The target is a flavin reductase family protein from an unclassified Microbacterium.

Target sequence: MSAPTLSALPLLDAQALRGAFSRFATGVTIVGFEDQDGIHGLTVNAFTSVSLDPPLLLVSIQKTSRSHERLLQQSFSVSILADTHAAAARSFASKDRAGAPDWDRSGRVPRIADAIGWFECEHWAQYDAGDHTLVIGKITAFGTTEGEPLLFFNGALTGLN

Starting minibinder sequence: MNEALMTPEQRAAYRRLQRAEAALREVVRRGGSKAELEAARDELDAAVDAFHDQFMTPELLGTPLGEDAFFYLIRVYIDMGLEPN

Here is the predicted structure of the unmutated complex.
């Protein structure tokens, strides 16, 4: 008697699926932009390089985000976080935190200061993807700095060592 | 998250956050109105604040419960696309 029940076939356990996705180690990014209300940033690990010619990247943006609709109307940055940004991430959890993330405003869009890699983007294409929107960005500027990455694996933040 | 290690207040904040996440996901899934979406986002923000107040404390820093809570909160930020601060 190995036949699955009907309920087992059509429904996937979303929590288990998220757990399975988390086995793929990633970096962590902040997707940043500015509008009439100031600078905004979203925490995103669903980032990939797409193309060198034209220069494209992809971020998958949660429809749950308060900034989802706003981001779709703005040029944006992607900042790859360093392991040292973990202390800043812990400040998310403090009501008395010293302040907002340190933003570098020297380019066309704000980005996270001291990111180990960063990209400034214009929108190239957007695709509806269930509870996310896939956003393809055309890279108009980029840079790197020395540093070790902040990693996300199995539901936890870690470093290379 | 080990609920057996939580005070009643901590458990209430944890369960409120779980409910707020589920409610916002449901609004997105069914294509709810702008008003419903905004209300669910507001409740998630409030639930995150309450969770923060109960778990991101000096007493819990470095403890197993405190570390679990920090990683749980980070997972919520990533899953839901929350803004820093």
């Amino acid at each position: 008697m190995s036949a699955p029940t009907l309920s087992a076939l059509p429904l996937l356990d979303a929590q288990a699926l998220r757990g399975a996705f988390s086995r793929f180690a990633t970096g962590v990014t902040i997707v940043g932009f500015e509008d009439q209300d100031g600078i905004h940033g979203l925490t995103v690990n669903a980032f990939t390089s797409v193309s060198l010619d034209p220069p494209l990247l992809l971020v998958s943006i949660q429809k749950t985000s308060r900034s989802h609709e706003r981001l779709l109307q703005q040029s944006f940055s992607v900042s790859i976080l360093a392991d040292t940004h973990a202390a800043a991430a812990r400040s998310f959890a403090s009501k008395d935190r010293a302040g907002a993330p340190d933003w570098d405003r020297s380019g066309r869009v704000p980005r996270i200061a001291d990111a180990i890699g960063w990209f400034e983007c214009e929108h190239w294409a957007q695709y509806d993807a269930g509870d996310h929107t896939l956003v393809i960005g055309k890279i108009t500027a980029f840079g790197t700095t020395e540093g070790e990455p902040l990693l996300f694996f199995n539901g936890a933040l870690t470093g290379l060592n | 998250m080990n609920e057996a290690l939580m005070t009643p207040e901590q458990r209430a904040a944890y369960r409120r956050l779980q409910r707020a996440e589920a409610a916002l996901r449901e609004v997105v899934r069914r294509g709810g109105s702008k008003a419903e979406l905004e209300a669910a986002r507001d409740e998630l923000d409030a639930a995150v604040d309450a969770f923060h107040d109960q778990f991101m404390t000096p007493e819990l820093l470095g403890t197993p419960l405190g570390e679990d809570a920090f990683f749980y909160l980070i997972r919520v930020y990533i899953d839901m696309g929350l803004e820093p601060n």

All structures and changes in binding described here are computed predictions, and none has been checked by experiment.

Q: The binder's Phe70, in helix 3, rests against the target's Ala89, Arg90 and Leu157. Is F70Y a predicted upgrade over the starting design, our baseline?

A: No, it's a sideways move, and the baseline stays. Tyr70 keeps the target's Arg90 but trades Ala89 and Leu157 for Ala93. The patch seems to accept either aromatic ring.

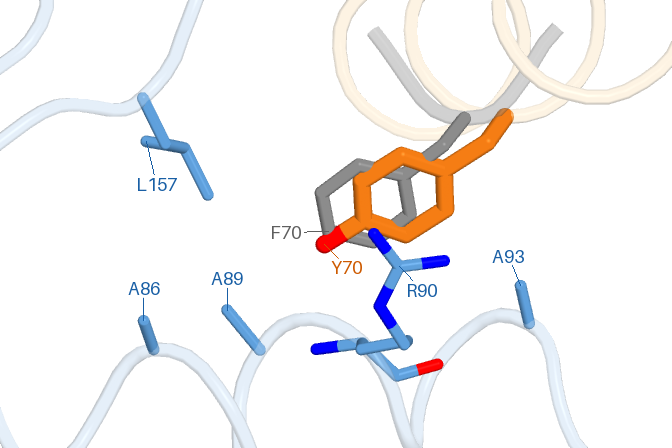
F70Y beside the target's Ala89, Arg90, Ala93 and Leu157, with the old side chain gray, the new one orange and target residues blue. In every panel, a dashed line is a polar contact in that particular model; a bond that most other predictions lack is treated as absent in the text.

Q: The binder's Arg41, in helix 2, hydrogen-bonds to the target's backbone from Lys63 to Ser65, touches Arg66 and forms a salt bridge with Glu69. What is the predicted verdict on R41D: tighter, looser or the same?

A: Much looser. Asp41 pairs with the target's Arg66, but the hydrogen bonds vanish and the binder's Glu38 loses its own bridge to that arginine. Aspartate is probably too short to cover this loop, and it crowds an already acidic helix face.

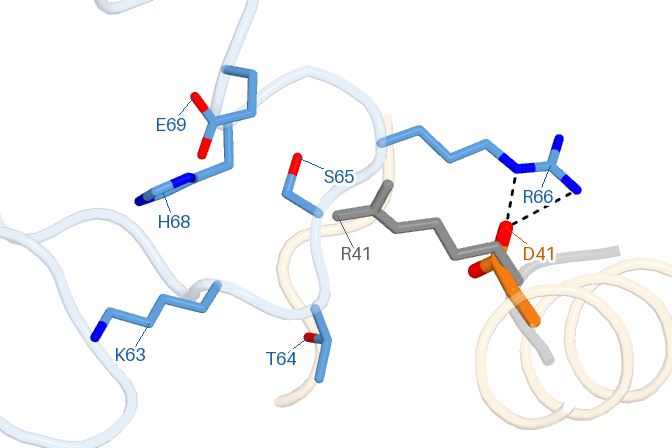
R41D with the target's Lys63 through Arg66 and Glu69.

Q: In binder helix 3, Glu67 and Asp79 form salt bridges with the target's Arg90 and Arg18, respectively, while Leu73 touches its Ala93. Does E67Q/L73A/D79R raise, lower or preserve predicted binding?

A: It lowers it sharply. Gln67 has no lasting partner, Ala73 only grazes the target's Phe92, and Arg79 puts a positive charge beside the target's Arg18. Losing the charge pairing is a plausible cause, though the changes cannot be judged separately.

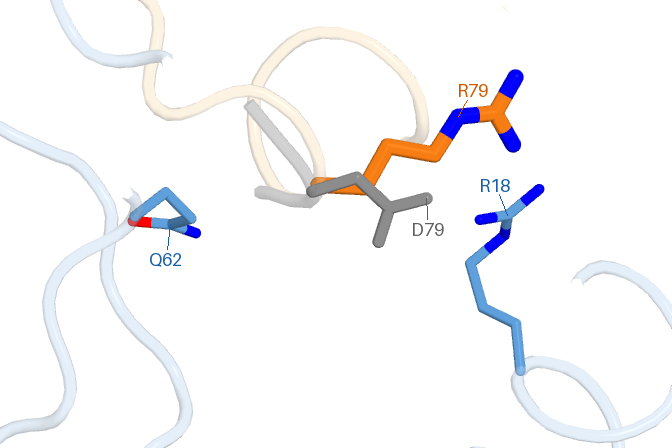
D79R near the target's Arg18 and Gln62.

Q: The binder's Leu24 and Met80 both touch the target's Thr64, with Met80 also hydrogen-bonding to that loop through its backbone. Binder His52 lies against the target's Ala93 and Ser94. If the baseline acquired L24Y/H52I/M80H, which way would predicted binding move?

A: Far downward, most likely. The design has no reliable docked position, so its contacts cannot be read. Rings replacing flexible side chains around the target's Thr64 may fit poorly, but that is a guess.

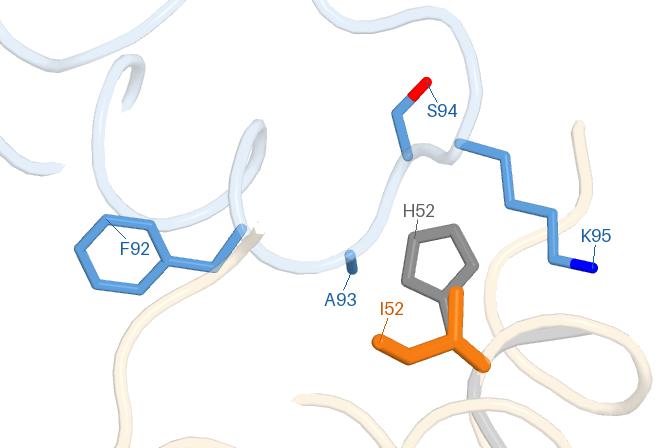
H52I, overlaid on the baseline's pose, near the target's Phe92 through Lys95.

Q: Pro84, in the binder's tail, sits against the target's Gly41, Phe92 and Pro101. Is predicted binding worse or better with P84L?

A: Better, and this design becomes the baseline. Leu84 keeps the target's Gly41 and Pro101, reaches Ile30, and makes a backbone-to-backbone hydrogen bond with Gly41. Unlike proline, leucine has a backbone NH to donate. That and the new hydrophobic contact probably outweigh the contacts lost, including those with the target's Phe92.

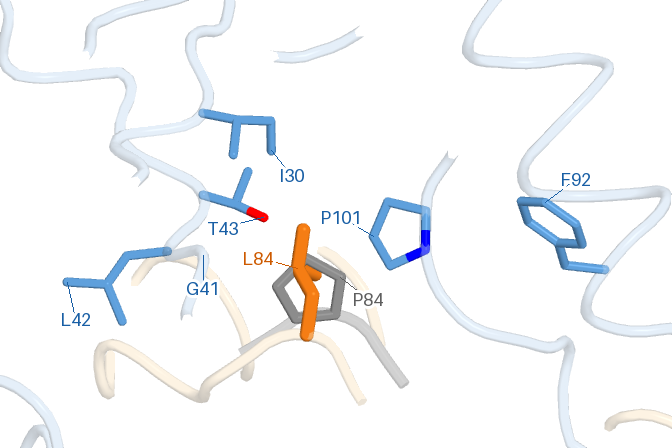
P84L among the target's Ile30, Gly41, Phe92 and Pro101.

Q: The binder's Val28 touches the target's Lys63 and Thr64, its Ile78 meets the target's Thr43 and Phe152, and its Asp79 pairs with the target's Arg18. True or false: V28A/I78V/D79E is predicted to favor binding.

A: False; it is predicted to disfavor binding strongly. Ala28 only brushes the target's Thr64, and binder Arg41 loses its bonds to the target's Ser65 and Glu69. Val78 keeps its neighbors and adds the target's Asn45, while Glu79 keeps the salt bridge. A weaker hold on the target's Thr64 loop may be responsible, though no change is isolated.

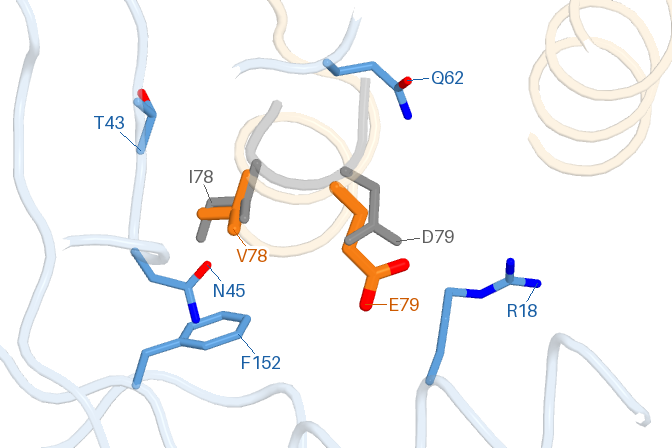
I78V and D79E with the target's Arg18, Thr43, Asn45 and Phe152.

Q: The binder's Arg41 hydrogen-bonds along the target's Lys63–Arg66 loop, its His52 now touches the target's Arg97, and its Thr57 has no steady partner. Is R41W/H52R/T57I a predicted upgrade over the baseline?

A: Yes, it's an upgrade, and all three changes carry forward. Trp41 lies against the target's Ser65 and Arg66 and hydrogen-bonds to the Thr64 backbone. Arg52 bonds to the backbone of the target's Ala93, despite the like charge of Arg97 nearby, and Ile57 skims the target's Lys95. The credit cannot be divided, but compared with aspartate, tryptophan suggests that position 41 needs reach and a hydrogen-bond donor more than a charge.

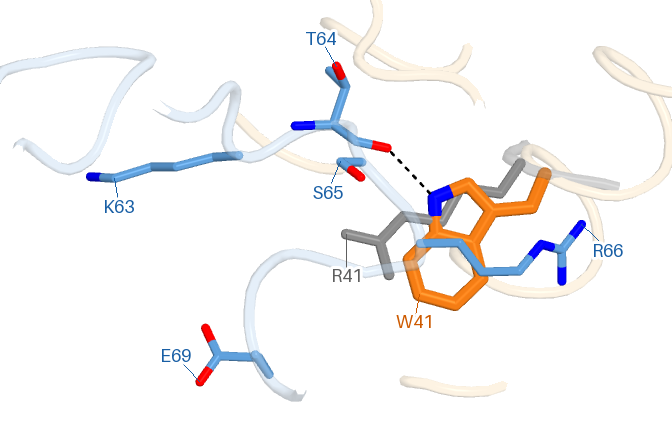
R41W against the target's Lys63 through Arg66 and Glu69.

Q: The binder's Phe71 touches the target's Ala156 and Leu157, its Ile78 touches the target's Thr43 and Phe152, and its Glu83 hydrogen-bonds to the target's His40 and Ser67. Is F71N/I78K/E83D predicted to bind tighter, looser or the same?

A: Much looser, with no dependable placement on the target. One possible reason is that Lys78 brings a charge into a site that held a hydrophobic side chain, but this design alone cannot single it out.

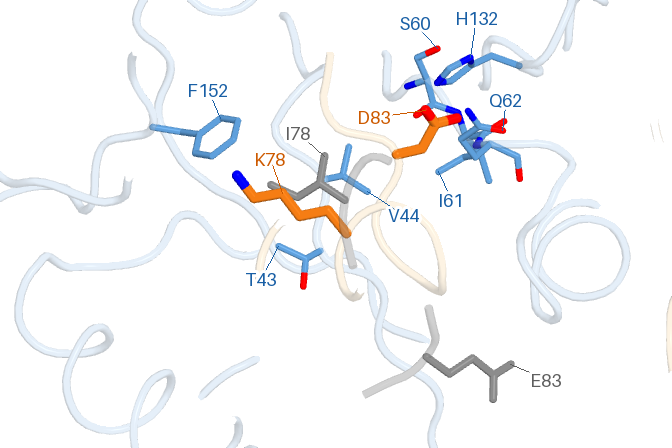
E83D and I78K, overlaid on the baseline's pose, near the target's Thr43, Gln62, His132 and Phe152.

Q: In the binder's tail, Gly81 bonds through its backbone to the target's Ser65, Leu82 grazes the target's Gly41 and Leu42, and Glu83 bonds to the target's His40 and Ser67. Should G81E/L82M/E83W raise, lower or preserve predicted binding?

A: It lowers it greatly, and the modelled complex is too uncertain to interpret. Glycine allows turns that other residues resist, and tryptophan cannot accept hydrogen bonds as a carboxylate does, so either change could unseat the tail.

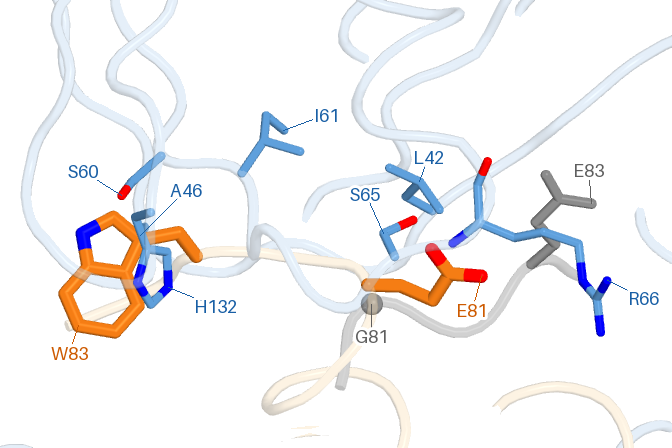
E83W and G81E, overlaid on the baseline's pose, near the target's Leu42, Ser65 and Arg66.

Q: The binder's Arg25 sits near the target's like-charged Arg18, and its Val28 touches the target's Lys63 and Thr64. Binder Met56 lies against the target's Ala93 and Ser94 and shares a backbone hydrogen bond with Lys95. Where would R25D/V28H/M56T take predicted binding?

A: Steeply downward, most likely, and no trustworthy pose emerges. Any relief of charge repulsion is not enough. Histidine may fit the valine's space badly, or threonine may be too short to replace methionine.

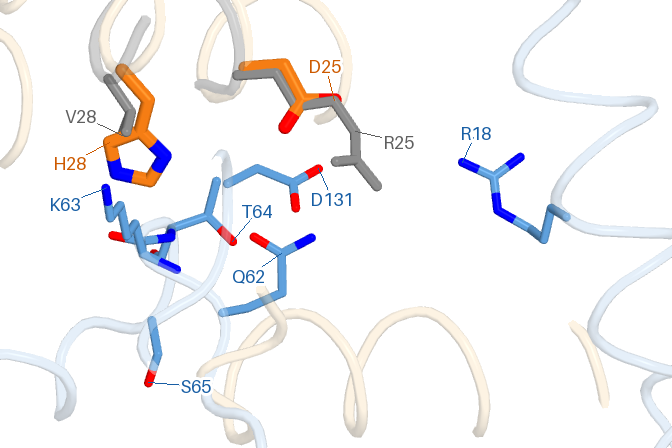
V28H and R25D, overlaid on the baseline's pose, near the target's Arg18, Lys63 and Thr64.

Q: The binder's Glu21 has no steady partner, its Phe71 touches the target's Ala156 and Leu157, and its Glu83 bonds to the target's His40 and Ser67. Is predicted binding worse or better with E21M/F71N/E83D?

A: Better, giving a new baseline. Asn71 stays against the target's Ala156 and hydrogen-bonds to the Leu157 backbone. Asp83 keeps the bonds to the target's His40 and Ser67 and adds one to the Gly41 backbone, while binder Asn85 gains a bond to the target's Ile39. Met21 makes no lasting contact. The added hydrogen bonds plausibly help, and since F71N and E83D are tolerated here, I78K becomes the main suspect in their earlier pairing.

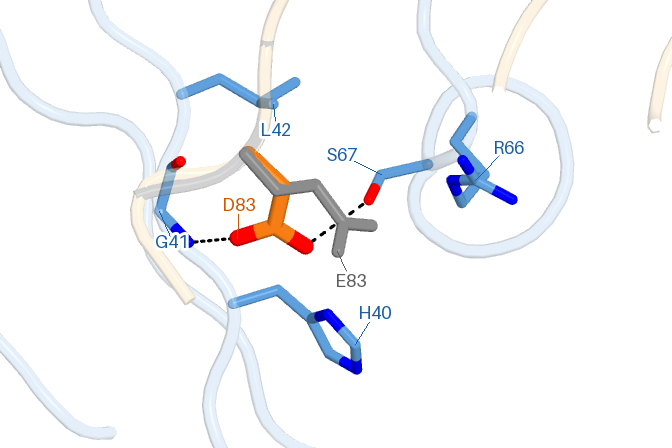
E83D with the target's His40, Gly41 and Ser67.

Q: The binder's Arg25 now just brushes the target's Thr64, its Asp45 pairs with the target's Arg66, and its Arg75 lies against the target's like-charged Arg18. True or false: R25P/D45E/R75S would favor predicted binding.

A: False; predicted binding is essentially unaffected, and the baseline stays. Pro25 touches the target's Thr64, Glu45 keeps the salt bridge, and Ser75 only skims the target's Phe152 and Gly155. Removing the repulsion may be offset by losing contact with Arg18.

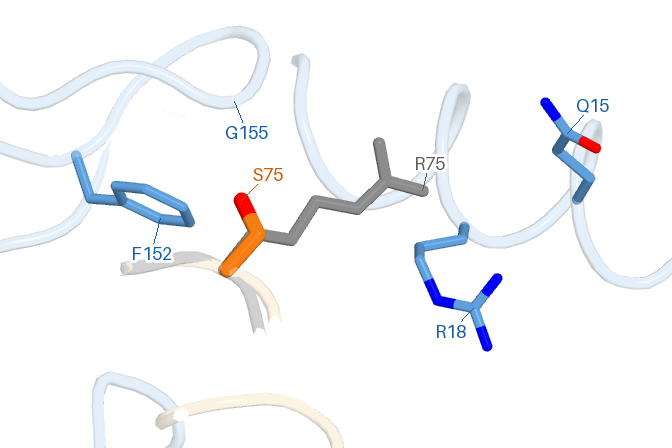
R75S near the target's Arg18, Phe152 and Gly155.

Q: Take the same binder residues, Arg25, Asp45 and Arg75, beside the target's Thr64, Arg66 and Arg18. Is R25F/D45E/R75E a predicted upgrade?

A: No, it's a sideways move. Phe25 hardly meets the target, Glu45 keeps its bridge, and Glu75 pairs with the target's Arg18 and touches Phe152. The binder's Asp79 loses some contact with Arg18, so the acids may be sharing a partner to little net benefit.

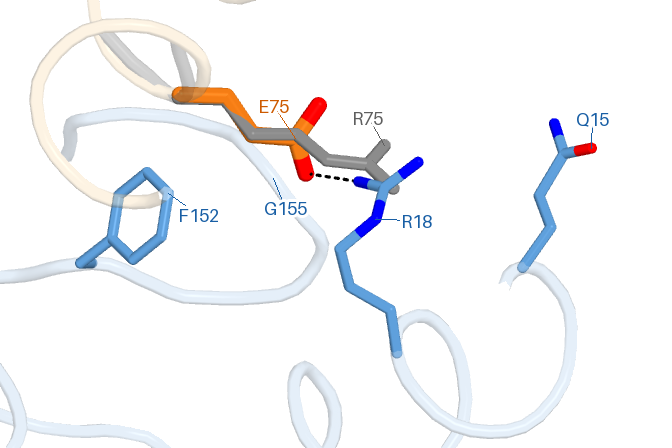
R75E near the target's Arg18 and Phe152.

Q: In binder helix 3, Asn71 bonds to the backbone of the target's Leu157, Leu73 touches the target's Ala93, and Arg75 meets the target's Arg18. What is the predicted verdict on N71K/L73V/R75W?

A: Much looser. Lys71 touches the target's Ala156 without the hydrogen bond, while Val73 and Trp75 keep the old partners. Binder Phe70 loses the target's Leu157, and binder Met56 loses its backbone bond to the target's Lys95. Helix 3 may be sitting less well, perhaps because valine favors helices less than leucine does, but no single cause is established.

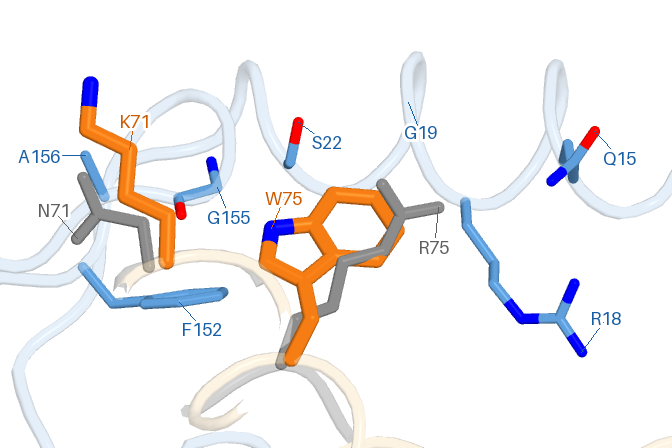
R75W and N71K with the target's Arg18, Phe152 and Ala156.

Q: The binder's last residue, Asn85, hydrogen-bonds to the backbone of the target's Ile39. Does N85M raise, lower or preserve predicted binding?

A: It lowers it greatly. Met85 turns up at a different site, touching the target's Phe21 and His132 and bonding through its backbone to Asn45. Binder Met56 loses its bond to the target's Lys95, and Ile57 loses that contact too. Methionine's side chain cannot replace the amide's hydrogen bonding, and its preference for hydrophobic surroundings may draw the tail out of place.

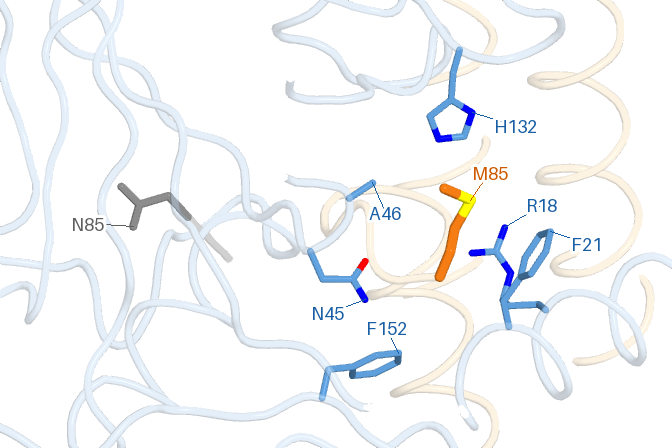
N85M, with the old binder overlaid on the new pose, near the target's Phe21, Asn45 and His132.

Q: The binder's Arg52 bonds to the backbone of the target's Ala93 and touches Arg97, its Asp53 grazes the target's Lys95, and its Ile74 meets the target's Leu157. If the baseline acquired R52K/D53E/I74L, which way would predicted binding move?

A: Downward, most likely. Lys52 touches the target's Ala93 and Lys95 but lacks the hydrogen bond, and Glu53 remains peripheral. Leu74 adds the target's Phe152, yet binder Asn71 loses its bond to Leu157 and binder Tyr77 leaves the target's Phe92. These conservative changes probably cost more in precise fit than they add.

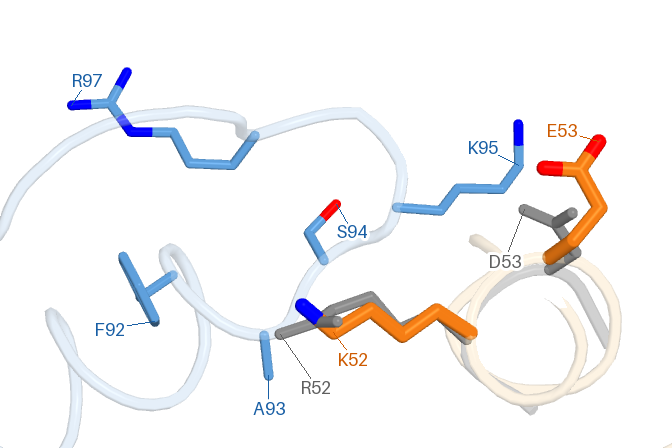
R52K and D53E near the target's Ala93, Lys95 and Arg97.

Q: The binder's Asp49, in helix 2, makes only slight contact with the target's Arg97. Is predicted binding worse or better with D49Y?

A: Neither; it is about unchanged, and the baseline stays. Tyr49 is just as distant a neighbor to Arg97, suggesting that this position at the rim matters little.

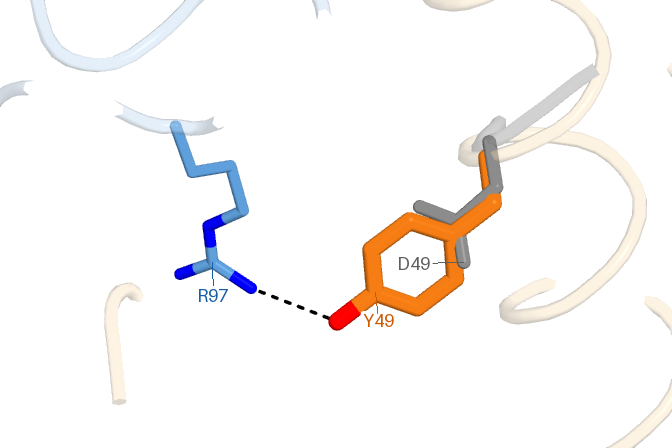
D49Y near the target's Arg97.

The best design carries E21M/R41W/H52R/T57I/F71N/E83D/P84L. It is predicted to bind far better than the start, with a confidently modelled interface.

Final sequence: MNEALMTPEQRAAYRRLQRAMAALREVVRRGGSKAELEAAWDELDAAVDAFRDQFMIPELLGTPLGEDAFNYLIRVYIDMGLDLN

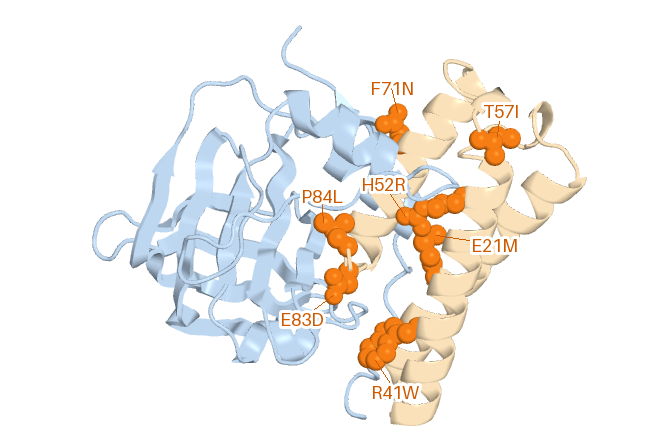
The whole final complex, with the target pale blue, the binder pale orange and side chains that differ from the start shown as orange spheres.

The predictions favor a binder whose tail follows the target's Ile39–Gly41 strand, with a carboxylate at 83, leucine at 84 and asparagine at 85. Leu84 is the only gain traced to a single change. They also favor a large hydrogen-bond donor at 41, with Val28, Met80 and Gly81 retained along the target's Lys63–Arg66 loop.

The best model places binder acids at 38, 42 and 45 against the target's Arg66, at 67 against Arg90 and at 79 against Arg18. Hydrophobic or aromatic side chains at binder positions 70, 73, 74, 77 and 78 cover the target's Phe92, Ala93, Phe152 and Leu157, while binder Arg52, Met56 and Asn71 bond to target backbone. Much of this rests on grouped changes or on contacts alone.

Binder positions 25, 49 and 75 appear more forgiving. The predictions argue against aspartate at 41 and methionine at 85 and, less certainly, against positive charge at 78 or 79 and added bulk at 81 or 83.